# Side-chain changes in a minibinder for ribulose-phosphate 3-epimerase

The target was ribulose-phosphate 3-epimerase from Planctomycetota, an enzyme of the pentose phosphate pathway. The site was a mostly helical surface that mixed nonpolar side chains with a few charged ones.

Target sequence: MHRRQELLRTDRRVLVAPSVLSADFTRLGEECRSAVAAGGDLLHVDVMDGHFVPNLSMGPAICAAVRRAVPNTCIDVHLMVTDPAHFVRPFAEAGADHLQFHAEVVRDPGSLAASIRAAGMTPGVVLNPDTPAEACFDALAHVDTVMLMGVHPGYSGQSFIPSVLSKGPAIRARMTPAQRLMIDGGVSPATAAACRDAGCDVLISASAFFGAADRAAVARALRG

Starting binder, 64 residues: MNERAERMLNAAKKEFPNVSEEFLKSWGSLYYYKLILAGKDDIDDEELEKKFIKWLKKVFKELQ

The predicted pose of the binder on its target:
């Protein structure tokens, strides 16, 4: 297991994962280095295919650029795609460490998780806001993380959906100490405490982090 | 742990009689786990129950 991947399994602190979706892409390398210097423990890359969600974002080329910019930082890839199996090898080659797939598009999470591990990455499963906690239970034996979506993926300008946090305790109770509960969408200093209270220990933040004048202060506020 | 969990559940049921037992159990288990991680579990049962109830009131507000 690569040292970059050990962070998700062994570090017991609340982790901060800036999402590069809100970085200035004209300066992506510097934005990534700045995010890590400011206290980002890992970087989050959002991949949208226009079918699972009605938007396009970025792919393996951007993931590879992030890897070049921050050779030693864990890269977490969130696949908002209808066919996540197709993207295992491309993102492994691009330098991803952690690859997350949506429960809503995968019937056999064990098989997909095994292919992710065989490619040298760690797997995670993601739940949309309206998807009940039970949808990830079959995946728990196979994945390192569960991620709750705090907004409906693929749309901009959404407010955090607090009720998604109701899933936290049931999922956490079925996890081992080596597994992480993550939260993405609407995560900011204003919502971070609620996320932590629900058992989330990896907090993904995009515009609230990259748009801040003092990114280190945001990282501290998310961490608690 | 099982005895403390039962005390926490009973205290929460009295305070929130209209909330399902399953909900109170899962949030109670999470609360105690977080207390252990923070190194703050060296408290008596009465204090634990009071802190848990206070925290649940905060949680219910956060979930709105």
């Amino acid at each position: 297991m690569h040292r970059r991947q050990e962070l998700l399994r062994t570090d017991r602190r609340v982790l901060v994962a800036p999402s590069v979706l809100s970085a200035d892409f004209t300066r992506l390398g510097e934005e990534c280095r700045s995010a890590v210097a400011a206290g980002g423990d890992l970087l989050h890359v959002d991949v949208m295919d226009g079918h699972f969600v009605p938007n396009l974002s970025m792919g393996p080329a951007i993931c590879a650029a992030v890897r070049r910019a921050v050779p030693n930082t864990c890269i977490d890839v969130h696949l908002m795609v209808t066919d996540p199996a197709h993207f295992v090898r491309p993102f492994a080659e691009a330098g991803a460490d952690h690859l997350q797939f949506h429960a809503e598009v995968v019937r056999d999470p064990g098989s997909l998780a095994a292919s992710i591990r065989a490619a040298g990455m760690t797997p995670g499963v993601v739940l949309n806001p309206d998807t009940p906690a039970e949808a990830c239970f079959d995946a728990l034996a196979h994945v390192d993380t569960v991620m709750l979506m705090g907004v409906h993926p693929g749309y901009s300008g959404q407010s955090f959906i607090p009720s998604v946090l109701s899933k936290g305790p049931a999922i956490r109770a079925r996890m081992t100490p080596a597994q992480r509960l993550m939260i993405d969408g609407g995560v900011s200093p204003a919502t971070a405490a609620a996320c932590r209270d629900a058992g989330c220990d990896v907090l993904i933040s995009a515009s609230a982090f990259f748009g801040a004048a003092d990114r280190a202060a945001v990282a501290r506020a998310l961490r608690g | 742990m099982n005895e403390r969990a039962e005390r926490m559940l009973n205290a929460a049921k009295k305070e929130f009689p209209n909330v399902s037992e399953e909900f109170l159990k899962s949030w109670g288990s999470l609360y105690y786990y977080k207390l252990i991680l923070a190194g703050k579990d060296d408290i008596d049962d009465e204090e634990l129950e009071k802190k848990f109830i206070k925290w649940l009131k905060k949680v219910f507000k956060e979930l709105q």

All structures and outcomes described here were predicted by a model, and none was measured in an experiment.

At the start, W27 and L30 on binder helix 2 lay against target P169 and A198, while binder K34 donated a hydrogen bond to the backbone of target R196. On binder helix 3, W55, K58 and E62 gathered around target D197, and binder L63 met target L165. Every mutation was made in the binder, and each mutant was compared with the reference, meaning the best design up to that point.

## 1. Position 62

The mutation E to F at position 62 improved predicted binding. On helix 3, the glutamate had touched target A194 while holding its negative charge near target D197. Phenylalanine kept the A194 contact and also reached target P162 and L165. Both the relief of charge repulsion and the wider nonpolar coverage probably helped. This mutant became the reference.

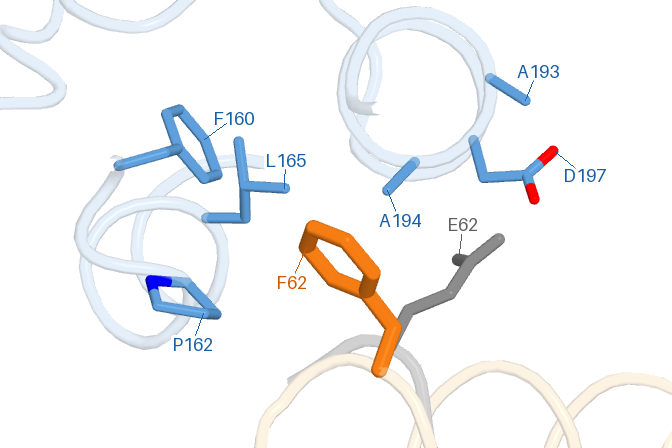
E to F at position 62, with the old side chain in gray, the new one in orange and target residues including P162, L165, A194 and D197 in blue. Here and below, any dashes link polar atoms that lie close in one sampled model; some don't hold up in repeat predictions, and the text doesn't count them.

## 2. Positions 30, 62 and 63

With L to I at position 30, F to I at position 62 and L to V at position 63, the mutant came out far behind in the prediction and was dropped. The original residues had covered a stretch including target P162, L165, P169 and A198, whereas the mutant could not be placed reliably. All three replacements branch close to the backbone, which can alter packing and weaken a helix, but their effects were not separated here.

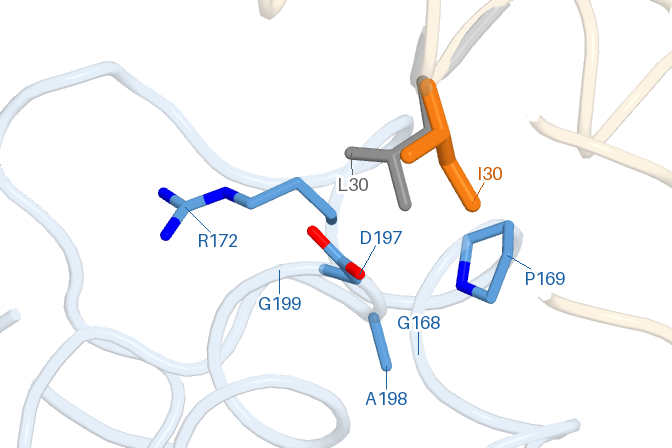
L to I at position 30, overlaid on the reference pose beside target P169, R172, A198 and G199.

## 3. Position 34

Changing K to N at position 34 made the design much less likely to bind, by the model. The lysine had reached from helix 2 to the backbone of target R196, and without it the binder's position became uncertain. Asparagine can also donate a hydrogen bond, but was probably too short to span that gap. K34 stayed.

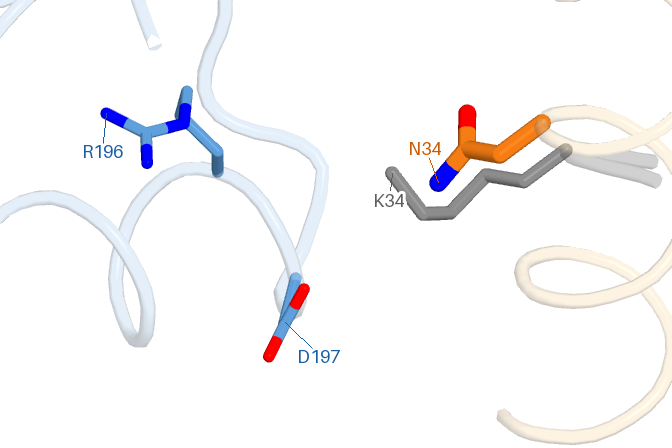
K to N at position 34, with target R196 and D197.

## 4. Position 23

The mutant with F to E at position 23 came out ahead in the prediction and became the reference. Neither residue at this helix 2 position made a lasting contact with the target, and binder L30 lost its contact with target R172, so the contacts did not explain the gain. A charged side chain may have suited the binder's own surface better.

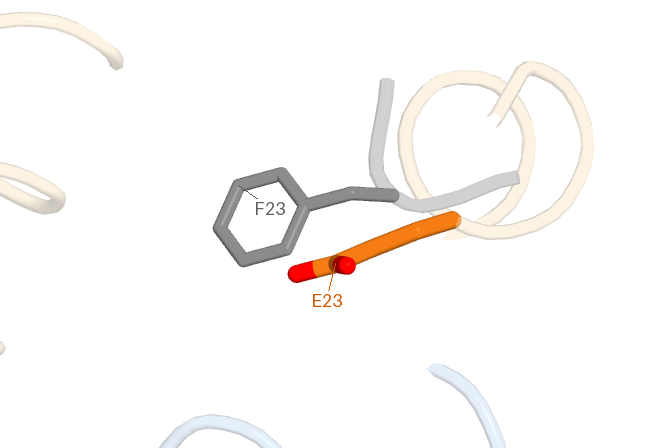
F to E at position 23, with no target residue near enough to draw.

## 5. Positions 27, 30 and 33

Predicted binding was sharply reduced by W to V at position 27, L to Y at position 30 and Y to D at position 33. Binder W27 and L30 had shared target P169 and A198, while binder Y33 had grazed target R12. No dependable binding arrangement emerged. Shrinking one packing residue while enlarging its neighbour may have spoiled the fit of helix 2, though no single mutation could be blamed. None was kept.

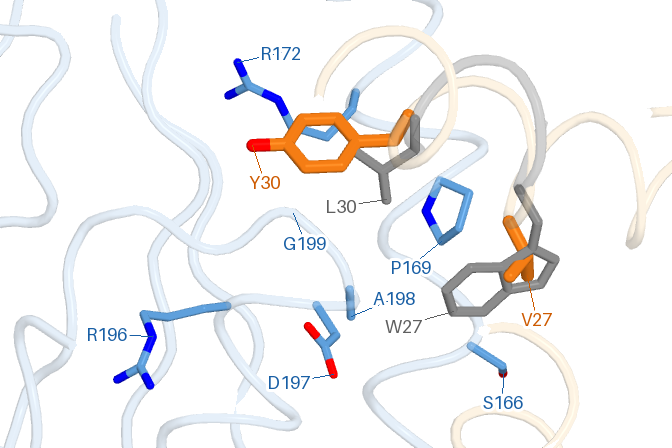
L to Y at position 30 and W to V at position 27, overlaid on the reference pose near target P169, R172 and A198.

## 6. Positions 32 and 55

Together, Y to E at position 32 and W to F at position 55 made binding more likely, by the model. Position 32 on helix 2 had no persistent target contact before or after. Binder W55 had hydrogen-bonded to target D197 at the start but by now only rested against it, as phenylalanine also did. Binder L30 regained target R172. The tryptophan's hydrogen bond donor thus seemed dispensable, although either mutation could have supplied the gain. Both were carried forward.

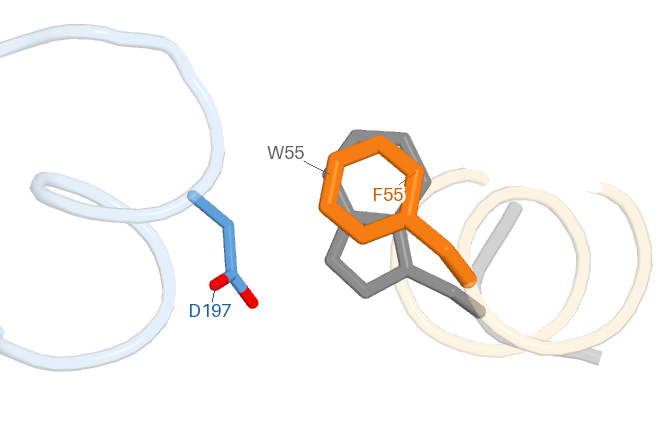
W to F at position 55, beside target D197.

## 7. Positions 30, 33 and 62

A mutant combining L to W at position 30, Y to R at position 33 and F to K at position 62 fell far behind in the prediction and was discarded. The model found no convincing placement for it. Lysine put a charge where a ring had covered target F160, P162, L165 and A194. Tryptophan may have crowded the leucine's space, and arginine may have been repelled by target R172.

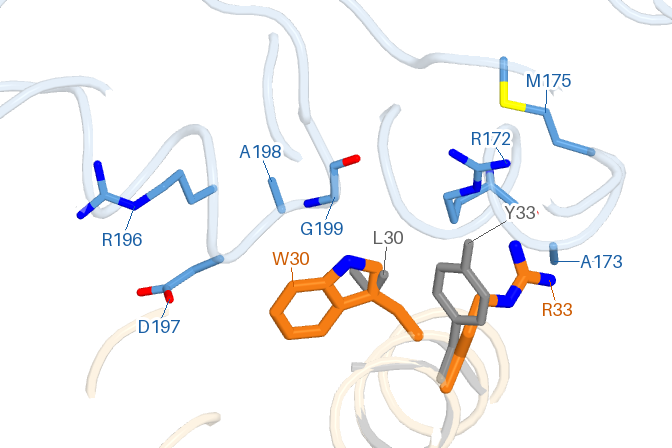
L to W at position 30 and Y to R at position 33, overlaid on the reference pose near target R172, A173, A198 and G199.

## 8. Position 2

After N to S at position 2, predicted binding was essentially unchanged. Neither small polar residue at this loop position engaged the target consistently, which fitted the neutral result. The reference kept N2.

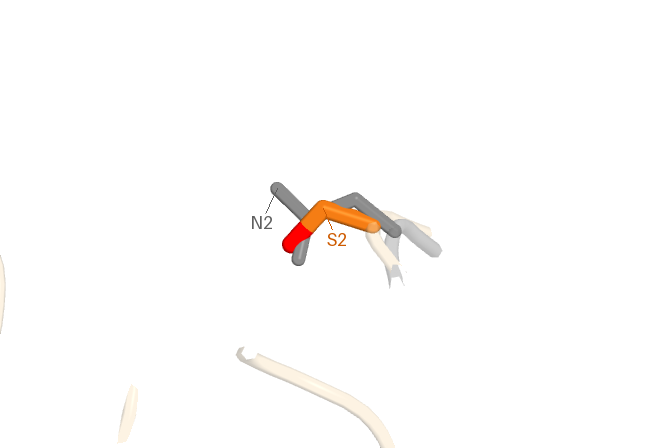
N to S at position 2, with no target residue within drawing range.

## 9. Positions 30, 55 and 62

The mutations L to F at position 30, F to M at position 55 and F to L at position 62 greatly reduced predicted binding and were not retained. Binder L30 had sat against target P169 and A198, F55 against target D197, and F62 on the patch around target P162. The mutant's placement was unreliable even though all three positions stayed hydrophobic, suggesting that shape mattered at one or more of them.

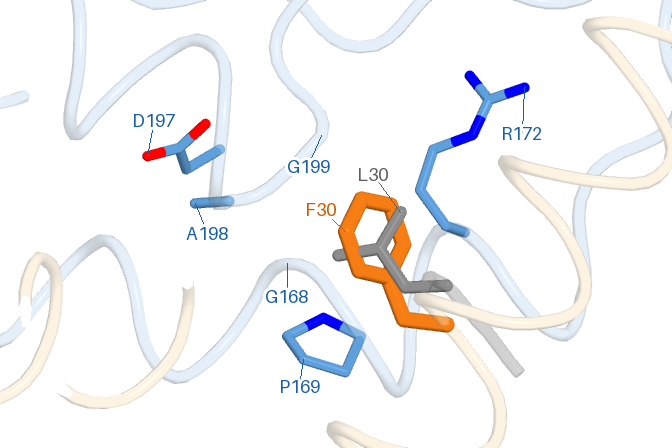
L to F at position 30, among target P169, R172, A198 and G199.

## 10. Positions 30, 32 and 55

By the model, binding was far less likely with L to Y at position 30, E to Y at position 32 and F to Y at position 55. No trustworthy complex formed. Tyrosine may have been too bulky for the leucine's place beside target P169 and G199, but the restored ring at position 32 or the new hydroxyl near target D197 could also have contributed. The reference stood.

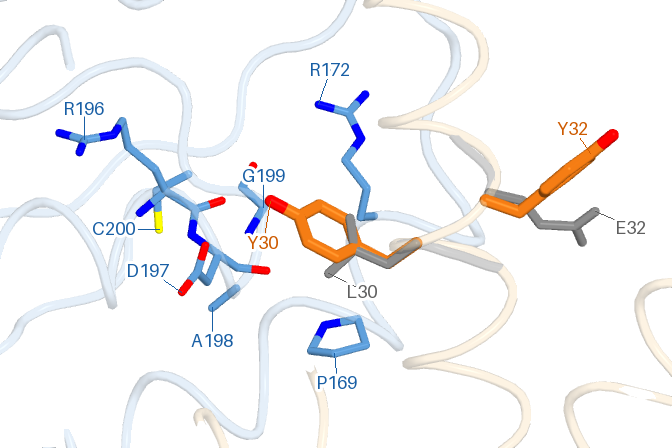
L to Y at position 30 and E to Y at position 32, overlaid on the reference pose near target P169, R172, A198 and G199.

## 11. Position 33

On its own, Y to F at position 33 put the design far behind in the prediction. This helix 2 tyrosine had only brushed target R172 and P177, yet removing its hydroxyl left the model unsure where the binder sat. Such light contacts did not account for so large a loss. Y33 was retained.

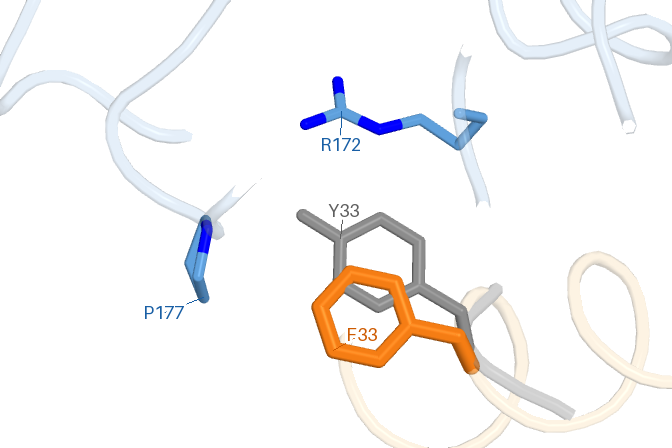
Y to F at position 33, overlaid on the reference pose beside target R172 and P177.

## 12. Position 30

The single mutation L to I at position 30 strongly reduced predicted binding and was not adopted. Isoleucine touched the same target residues as leucine: P169, R172, A198 and G199. Elsewhere, binder K34 traded its hydrogen bond to the target R196 backbone for a salt bridge with target D197, and binder F62 lost target F160. Binder Y33 gained a hydrogen bond to target D201, and binder L37 met target R12. The different branching apparently shifted the interface in a way that the new contacts could not repay.

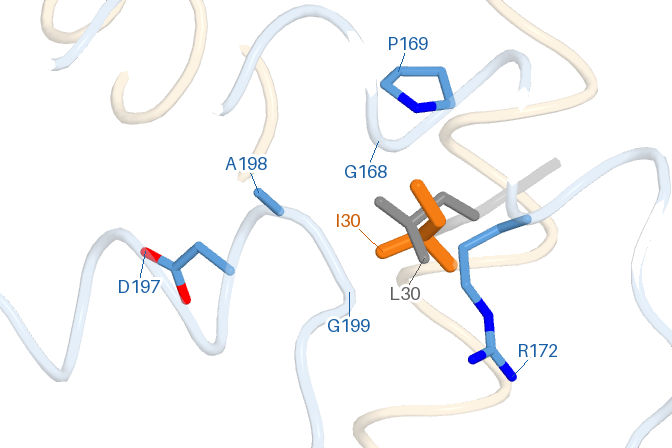
L to I at position 30, with target P169, R172, A198 and G199.

## 13. Positions 36, 54 and 59

With I to G at position 36, K to E at position 54 and V to M at position 59, the mutant came out ahead in the prediction. Positions 36 and 54 had no sustained target contact in either form. On helix 3, V59 had scarcely reached target D197, whereas the longer methionine lay against both D197 and A198. Binder K58 lost its salt bridge to target D197. Fuller packing was a plausible cause of the gain, but the methionine was not tested alone. All three mutations entered the reference.

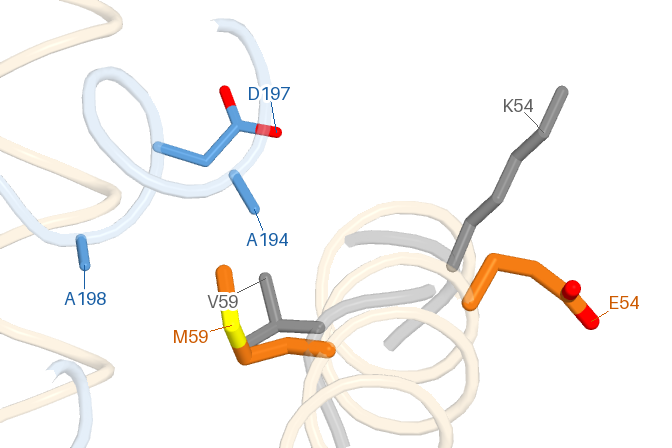
V to M at position 59 and K to E at position 54, with target A194, D197 and A198.

## 14. Positions 59 and 63

Introducing M to K at position 59 and L to K at position 63 left the design much less likely to bind, by the model. Methionine had covered target D197 and A198, and leucine target L165 and S166. The mutant had no well-defined placement, perhaps because burying two charges cost more than any attraction to D197 returned. Neither lysine was kept.

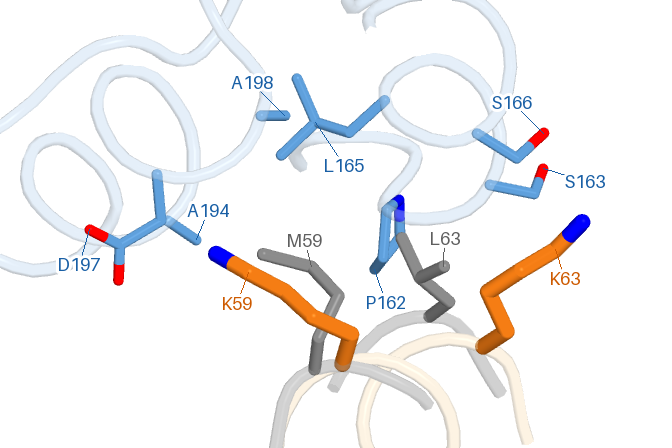
M to K at position 59 and L to K at position 63, overlaid on the reference pose near target L165, S166, D197 and A198.

## 15. Positions 23, 34 and 59

The combination of E to W at position 23, K to Q at position 34 and M to Q at position 59 finished far behind in the prediction and was set aside. The model could not settle on a complex. The glutamines may have weakened the hydrogen bond to target R196 and the nonpolar contact with target A198, while tryptophan undid the earlier gain of a charge at position 23. Their separate shares were unknown.

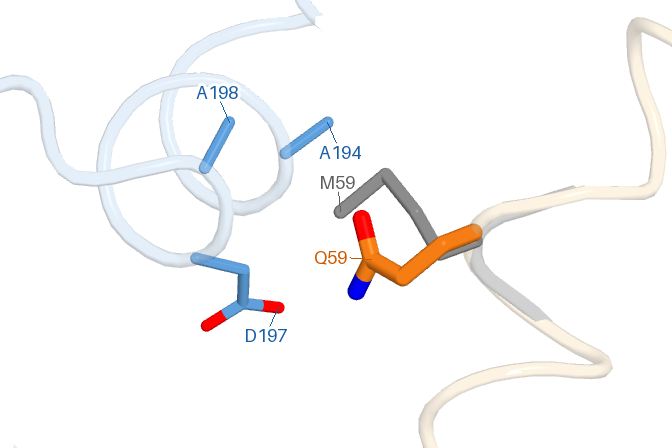
M to Q at position 59, overlaid on the reference pose beside target A194, D197 and A198.

## 16. Position 63

Predicted binding was greatly reduced by L to P at position 63. Leucine had rested against target L165 and S166, and the mutant could not be positioned with any certainty. Proline lacks a backbone amide hydrogen, so it probably disturbed the end of helix 3 as well as removing that packing. L63 remained.

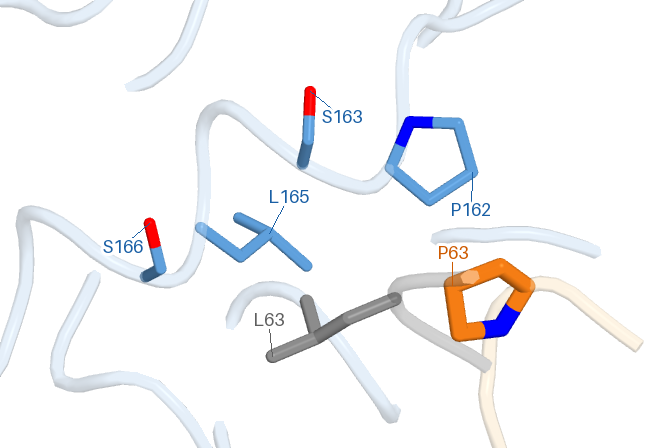
L to P at position 63, with target P162, S163, L165 and S166.

## The final design and what the target wants

The best design was mutant 13, which came out far ahead of the starting binder in the prediction and had a confidently modelled interface. It carried the new residues E23, E32, G36, E54, F55, M59 and F62.

Final sequence: MNERAERMLNAAKKEFPNVSEEELKSWGSLYEYKLGLAGKDDIDDEELEKKFIEFLKKMFKFLQ

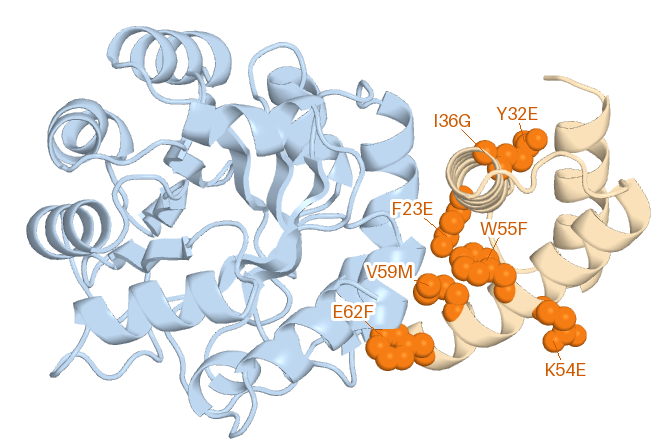
The whole final complex, with the target in pale blue, the binder in pale orange and side chains that differ from the start as orange spheres.

The predictions favored a largely hydrophobic face built from two helices. On binder helix 2, W27 and L30 covered target P169 and A198, flanked by S26 against target P169 and L37 against target R12. Single mutations gave the clearest preferences: leucine over isoleucine at position 30, tyrosine over phenylalanine at 33, and at 34 a lysine, long enough to reach the target R196 backbone, over asparagine.

On binder helix 3, the predictions favored an aromatic ring at position 62 over target F160, P162, L165 and A194. Nonpolar F55, M59 and L63 completed the face against target D197, A198 and L165, although the evidence for them, as for W27, came mostly or wholly from combined mutations.

By the model, the things to avoid were a negative charge at position 62 beside target D197, lysines in place of the packing residues of helix 3, and proline at position 63. Every mutant that replaced binder L30 came out far behind in the prediction, so even a conservative swap on this face called for caution.